# Editing a minibinder against a bacterial MSMEG_0570 family protein

The surface this binder covers is mostly helical, with charged side chains surrounding a small nonpolar patch and a few loop residues at one edge. It belongs to a bacterial protein of the MSMEG_0570 family, and the sequence used here may be just one domain. The binder is a helical miniprotein of 78 residues.

Target sequence: MPEINFKIQWPDGKQETCYSPSLVVKKYFESGECYTVSDFVARSREALTIASDRVQAKYGFPCSRAIGQLQRIETTAKRYDASSDKQVTFLGFE

Starting binder: SRERRRLVDRFVRIYERSPAAFERRLPNAMRRFRARHAARGGSPSTFLRDLRESLLDLYEDFTPDEIRANVRRMEAAQ

In silico complex, binder last:
């Protein structure tokens, strides 16, 4: 089961390389697209939860790295109001 | 593929024999499936059909050999 990284740019311009233990994340993002912060968090939560469930199916335990990635995304997203129009840019997969 | 579907059908049979044992193996995936099934108006009569489709999605990135190994591991735990 291949893992993948993806790179994003937060509204303040800072870039982050994110981890997923599954290619399922490709279903949730398009390279070059912008998402509101709240939409990005919702997509990330769905994708990383499925990715962790796939790790659990294969190995018998959830993926702590995927869960940690989601927590970091959620923590950074708290800098912005839930109603904010500010956007995260999805830069692509690595 | 037909092989992938046949392997997923073995998971459904494991669930039918022992729902509790199956859910102990995949607790998070089953919790998410049950929540979605309920939210979509699912019924007891559609539960196994919808579970089969959910497992096909879960194992989408797996090779048939990986699915087979996973099925065998779960069968051996019964």
């Amino acid at each position: 089961m291949p893992e993948i990284n993806f790179k994003i740019q937060w509204p303040d311009g800072k870039q982050e390389t994110c981890y997923s233990p599954s290619l399922v994340v490709k279903k949730y993002f398009e390279s070059g697209e912008c998402y509101t912060v709240s939409d990005f968090v919702a997509r990330s939560r769905e994708a990383l939860t499925i990715a962790s469930d796939r790790v659990q199916a294969k190995y018998g335990f959830p993926c702590s790295r995927a869960i940690g990635q989601l927590q970091r995304i959620e923590t950074t997203a708290k800098r912005y109001d839930a109603s904010s129009d500010k956007q995260v840019t999805f830069l692509g997969f690595e | 593929s037909r092989e992938r579907r046949r392997l997923v059908d073995r998971f459904v049979r494991i669930y039918e024999r022992s729902p509790a044992a199956f859910e102990r193996r995949l607790p998070n995936a089953m919790r998410r499936f049950r929540a979605r099934h309920a939210a979509r108006g699912g019924s007891p009569s559609t539960f196994l059909r919808d579970l089969r489709e959910s497992l096909l999605d879960l194992y989408e990135d797996f090779t048939p050999d990986e699915i087979r190994a996973n099925v065998r591991r779960m069968e051996a735990a019964q």

In the starting model, binder L26, P27, N28, A29, R32 and L58 lie along the target helix that carries I50, D53, R54, Q56, A57 and K58. A binder loop containing E60, D61 and F62 meets target R54 and its neighbors, while binder E66, N70 and R73 gather at the end of that helix.

All structures and effects here are computed, by comparing predicted interfaces, and none is measured. Each design edits the current lead, initially the starting binder, and is judged against it.

1. What does P27L do to a helical position where proline rests against target Q56? The predicted effect is strongly negative. The binder no longer has a reliable placement, so there are no new contacts to read. Proline's rigid ring may help shape the start of this binder helix, which leucine could not do in the same way.

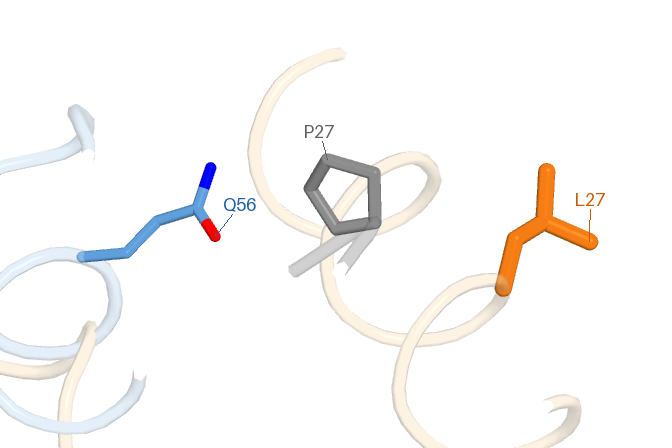
P27L is overlaid on the earlier pose, with the old side chain in gray, the new one in orange and target Q56 in blue. In every panel, a dashed line is a polar contact in that particular model; the text follows the consensus of the predictions, so the two can differ.

2. How does P27Q fare, offering target Q56 a polar neighbor in place of that proline? It is predicted to destabilize the complex greatly, and the binding arrangement is again uncertain. With both a nonpolar and a polar replacement losing, the likely requirement is proline's compact shape or its backbone constraint.

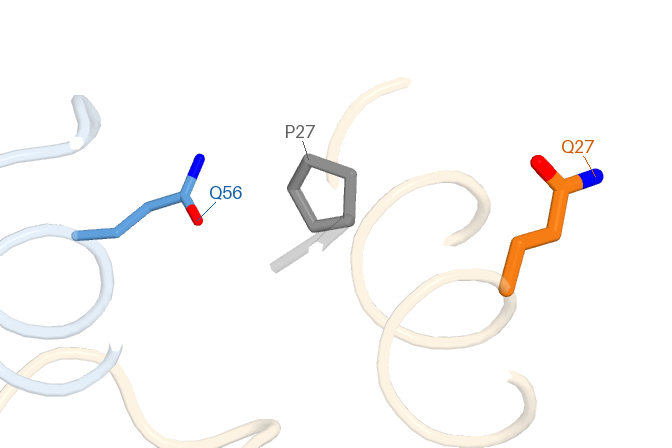
P27Q is superimposed on the earlier pose beside target Q56.

3. What happens when R73M replaces the arginine that hydrogen bonds to the backbone of target A57 and K58? Here the predicted effect is negative. Methionine finds no lasting partner, although binder N28 gains packing against target Q56. Backbone carbonyls at a helix end are natural hydrogen bond acceptors, and methionine's lack of a side-chain donor probably explains the loss.

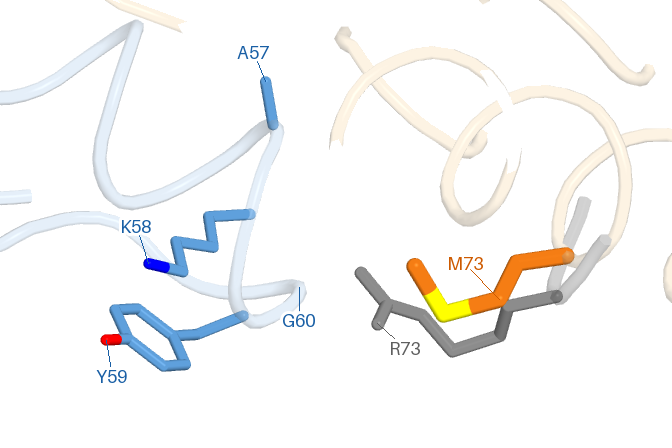
R73M appears with target A57, K58, Y59 and G60.

4. What follows from E60A, which trims a loop glutamate that forms salt bridges with target K27 and R54? A large destabilization is predicted, and the model cannot place the binder with confidence. Alanine has neither the charge nor the reach that this basic patch seems to call for.

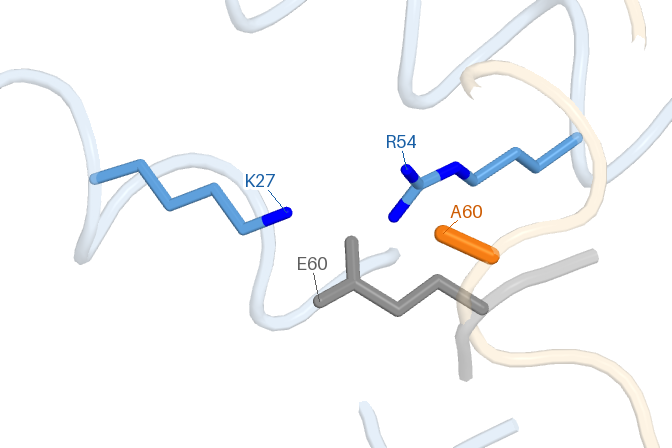
E60A is shown near target K27 and R54.

5. How does R73V behave, putting a short branched side chain where arginine bonds to the backbone of target A57 and K58? The edit is predicted to destabilize the complex. Valine makes no consistent contact, and new packing between binder L58 and target A57 does not compensate. As with methionine, the missing hydrogen bonds are the likely cause.

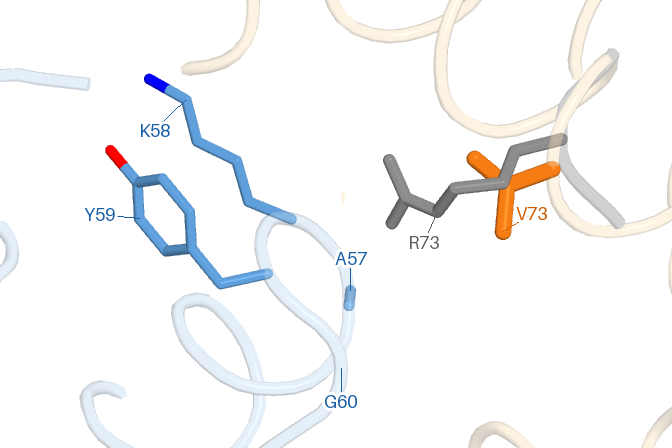
R73V is drawn with target A57, K58, Y59 and G60.

6. What comes of R36F+N70W, which puts aromatic rings in place of an arginine grazing target E46 and an asparagine hydrogen bonded to the backbone of target A57? Together they have a strongly negative predicted effect. No dependable pose emerges. Tryptophan may crowd the end of the target helix, but neither of these helical edits is tested alone, so the cause stays open.

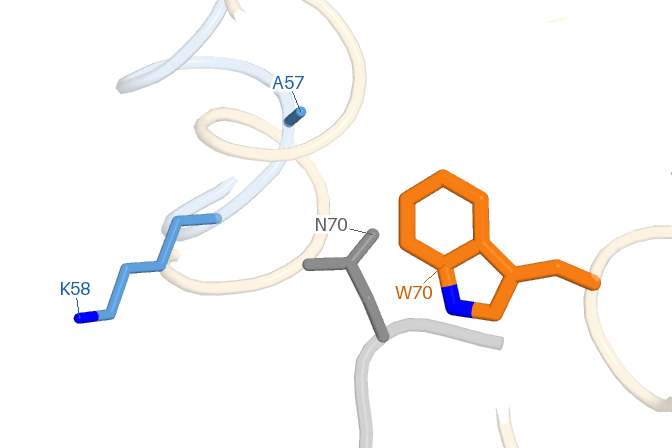
N70W is overlaid on the earlier pose next to target A57 and K58.

7. What if E66K reverses the charge of a helical glutamate that pairs with target K58? The reversal is predicted to destabilize the complex severely, and the binder's position becomes unclear. A plausible reason is that attraction between opposite charges gives way to repulsion between lysines.

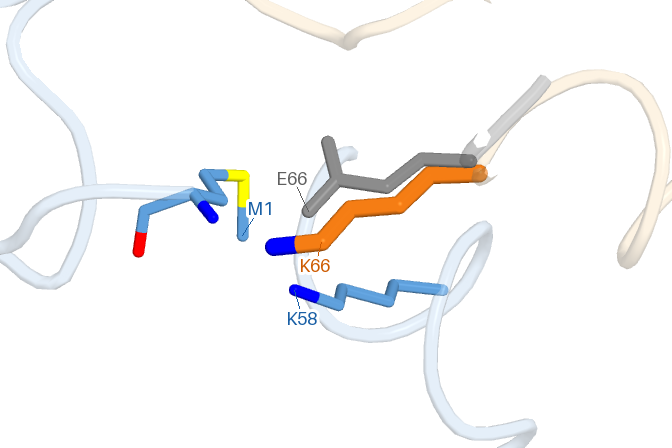
E66K is placed on the earlier pose with target M1 and K58.

8. Where does L26F lead, enlarging a loop leucine that leans on target A57? Its predicted effect is negative. The resulting pose is too uncertain to interpret, though a rigid ring may fit this spot less easily than leucine does.

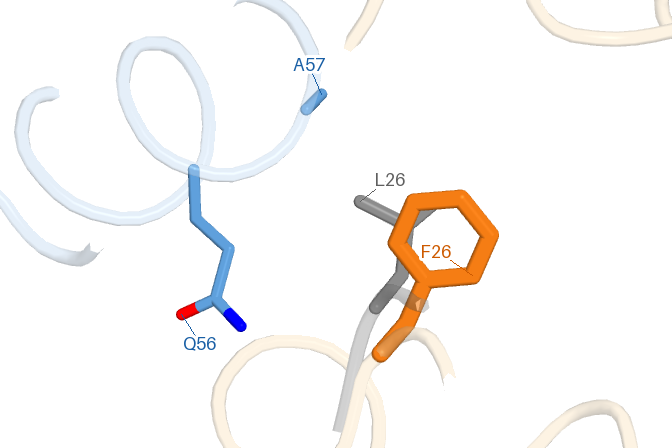
L26F is shown alongside target Q56 and A57.

9. What does E60N change, substituting a neutral amide for the glutamate that bridges target K27 and R54? The predicted effect is large and negative, with no trustworthy binding geometry. Taken with the alanine result, this suggests that polarity alone is insufficient and that the site needs glutamate's charge, its length or both.

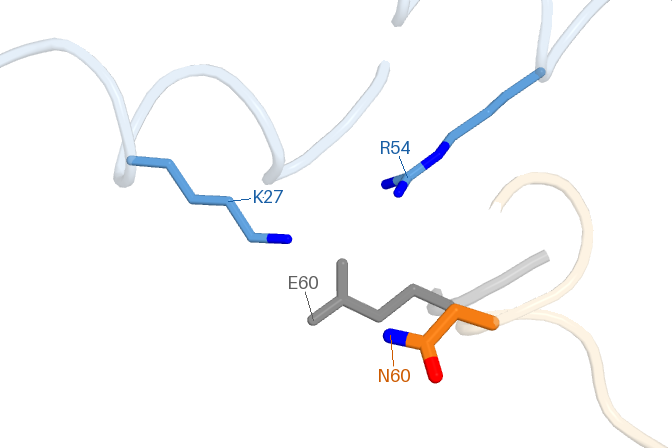
E60N appears beside target K27 and R54.

10. What about D61E, which lengthens a loop aspartate that touches target M1, hydrogen bonds to target S22 and the L23 backbone, and pairs with target R54? This edit is predicted to stabilize the complex. Glutamate keeps those interactions and adds packing against target S22 and R54. Binder D57 also gains a salt bridge to target R54, and binder L58 and F62 settle against target A57. The extra methylene may let the loop sit more snugly without giving up its charge. This design becomes the current lead.

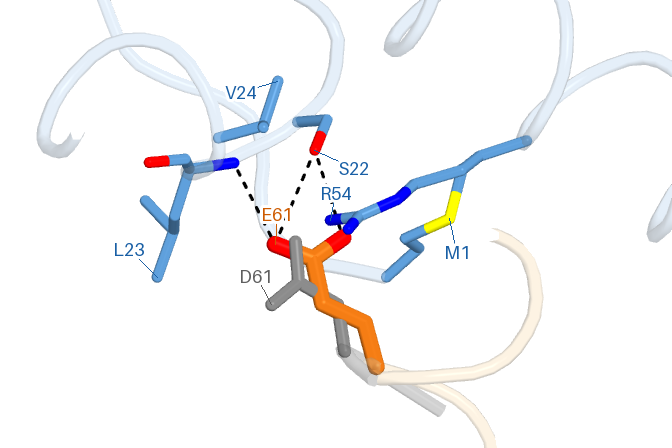
D61E is drawn among target M1, S22, L23, V24 and R54.

11. How does the complex respond to F11L+S18N, at positions in the binder's first helix and a loop, both without persistent target contact? The predicted effect is positive. Neither new residue engages the target, so the contacts do not explain the gain. An influence on the binder's own fold is possible, but neither edit can be credited separately. Both join D61E in the current lead.

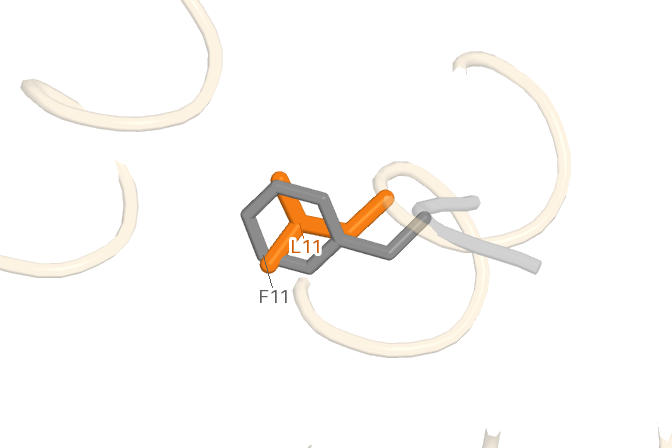
F11L is shown with no target residue close enough to draw.

12. What results from F62Y+R73V, changing a loop phenylalanine that lies against target R54, A57 and K58, along with the arginine bonded to the backbone of target A57? The pair is predicted to destabilize the complex sharply. Tyrosine contacts target M1, A57 and K58 and hydrogen bonds to the backbone of target R54 and K58, while valine has no steady partner. Binder E61 loses its packing with target M1, and binder N70 its bond to target A57. R73V was already unfavorable in the starting binder, so tyrosine's own contribution is unclear.

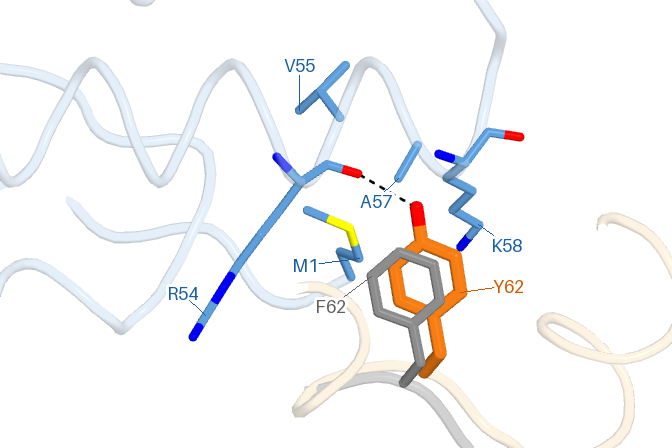
F62Y appears with target M1, R54, V55, A57 and K58.

13. What is the effect of R32K, at a helical arginine that covers target I50 and forms a salt bridge with target D53? It is predicted to be negative. Lysine keeps the salt bridge and adds a hydrogen bond to target T49, but gives up the packing against target I50. Arginine's broad, flat end probably offers something here beyond charge.

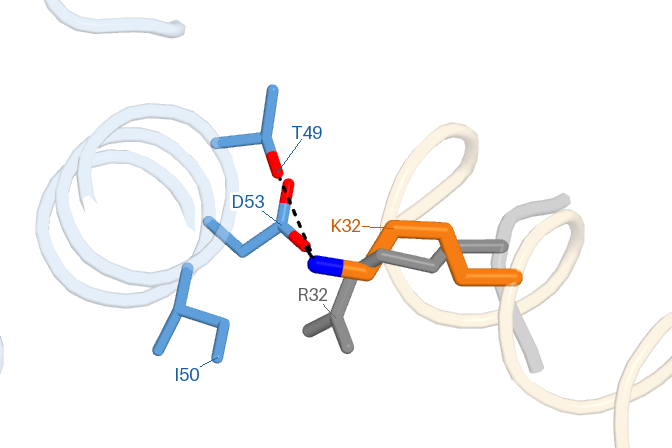
R32K is shown with target T49, I50 and D53.

14. How does L26E play out, bringing a charge to the leucine position beside target A57? The model predicts that it destabilizes the complex. Glutamate still touches target A57, and binder N28 gains a hydrogen bond to target Q56, but binder L58 loses its backbone hydrogen bond to target R54. Since phenylalanine also loses here, leucine's particular shape and nonpolar character may help seat the binder.

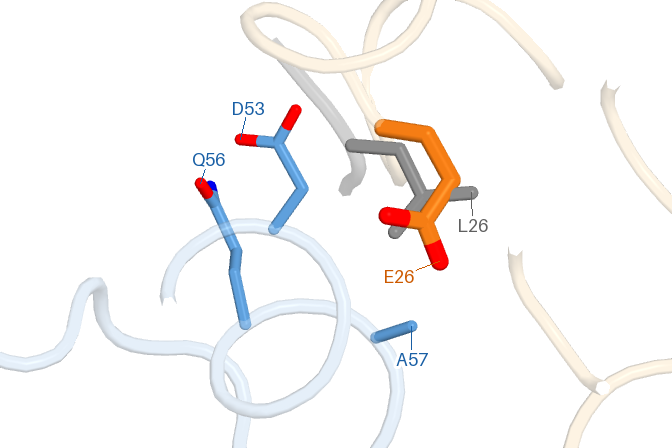
L26E is drawn near target D53, Q56 and A57.

15. What does R36V do at a helical arginine with no regular target contact in the current lead? The predicted effect is about neutral. Valine also stays clear of the target, which suggests that this position contributes little in this design. The edit is not carried forward.

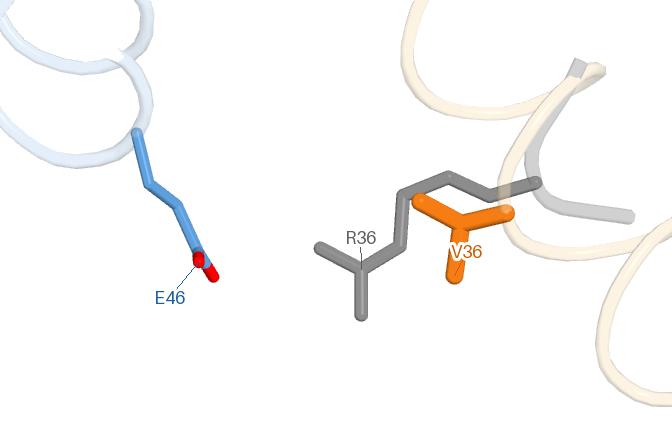
R36V appears with target E46.

16. What happens with L58F, which enlarges a helical leucine lying against target D53, R54 and A57? The change is predicted to stabilize the complex. Phenylalanine retains those contacts and the backbone hydrogen bond to target R54, and it also reaches target I50, probably covering more of the nonpolar patch. Nearby contacts shift: binder N28 now meets target T49 and hydrogen bonds to target D53, while binder L26, P27 and A29 lose their packing. L58F enters the current lead.

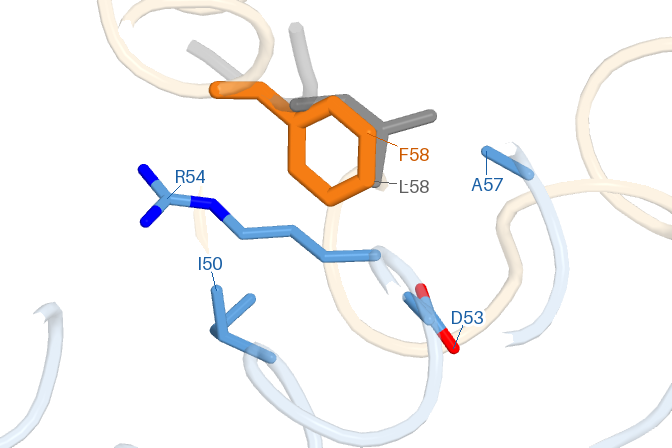
L58F is shown against target I50, D53, R54 and A57.

17. How does F58L+E60T fare, restoring leucine where the ring spans target I50, D53, R54 and A57, and replacing the glutamate paired with target K27 and R54? The combined predicted effect is strongly negative. Leucine loses target I50 and the backbone bond to target R54, and threonine only brushes that arginine. Binder L26, P27 and A29 regain their packing as binder N28 loses its new contacts. Both edits probably contribute, given the earlier results at these positions.

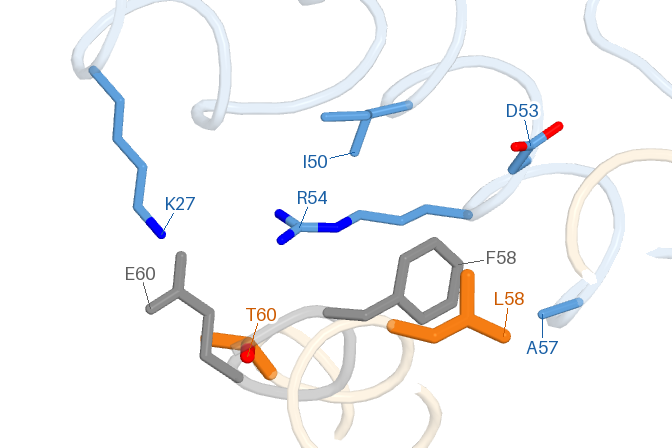
F58L+E60T is drawn with target K27, I50, D53, R54 and A57.

18. What does L26E do in the current lead, where the leucine only skims target D53 and A57? It is predicted to destabilize the complex greatly, leaving no reliable pose, and is not kept. Such faint contacts do not explain so large a loss. Leucine may instead support the binder's local structure, or the new carboxylate may be repelled by target D53.

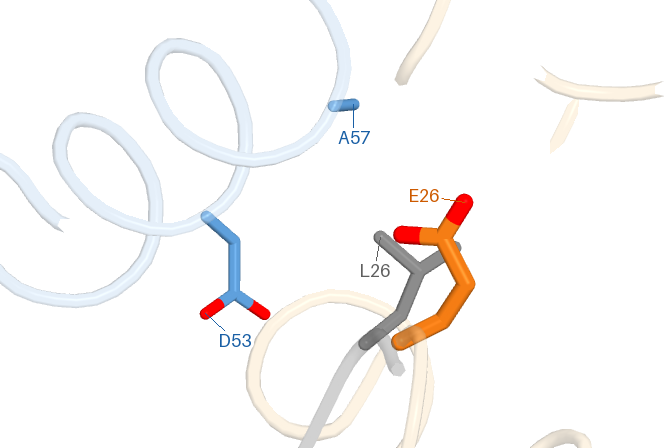
L26E is overlaid on the earlier pose beside target D53 and A57.

The best design overall is design 16, which carries F11L+S18N+L58F+D61E. Its interface is modelled with confidence, and the predicted effect relative to the starting binder is strongly positive.

Final binder: SRERRRLVDRLVRIYERNPAAFERRLPNAMRRFRARHAARGGSPSTFLRDLRESLLDFYEEFTPDEIRANVRRMEAAQ

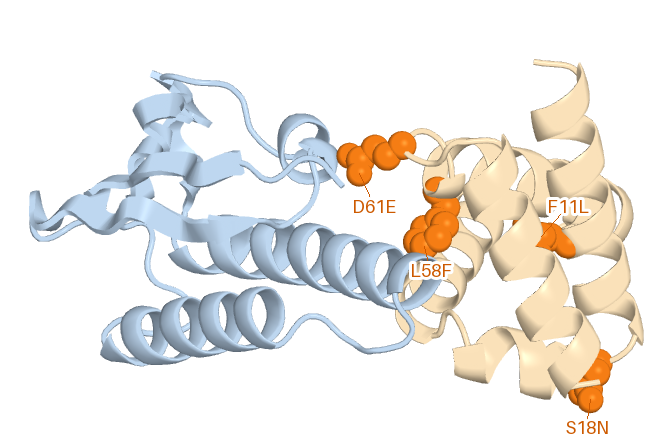
The whole final complex shows the target in pale blue and the binder in pale orange, with side chains that differ from the start as orange spheres.

The predictions favor a binder that meets this target's basic patch with long acidic side chains. Binder E60 pairs with target K27 and R54, binder E61 links target R54 to S22 and the L23 backbone, and binder E66 pairs with target K58. Beside these charges they favor aromatic packing, with binder F58 and F62 covering the target helix from I50 to K58.

Around that core, the favored design has hydrogen bond donors, binder N70 and R73, facing the backbone of target A57. Binder N28 bonds to target D53, and arginine is preferred to lysine at binder position 32, next to target I50. Binder R36 pairs with target E46 in the final model, although replacing it with valine makes little difference in an earlier lead.

The predictions argue against neutralizing binder E60, reversing the charge of binder E66 or making binder R73 nonpolar. They also favor keeping binder L26 and P27 and adopting L11 and N18 together, so a position with little target contact should not be assumed free to change.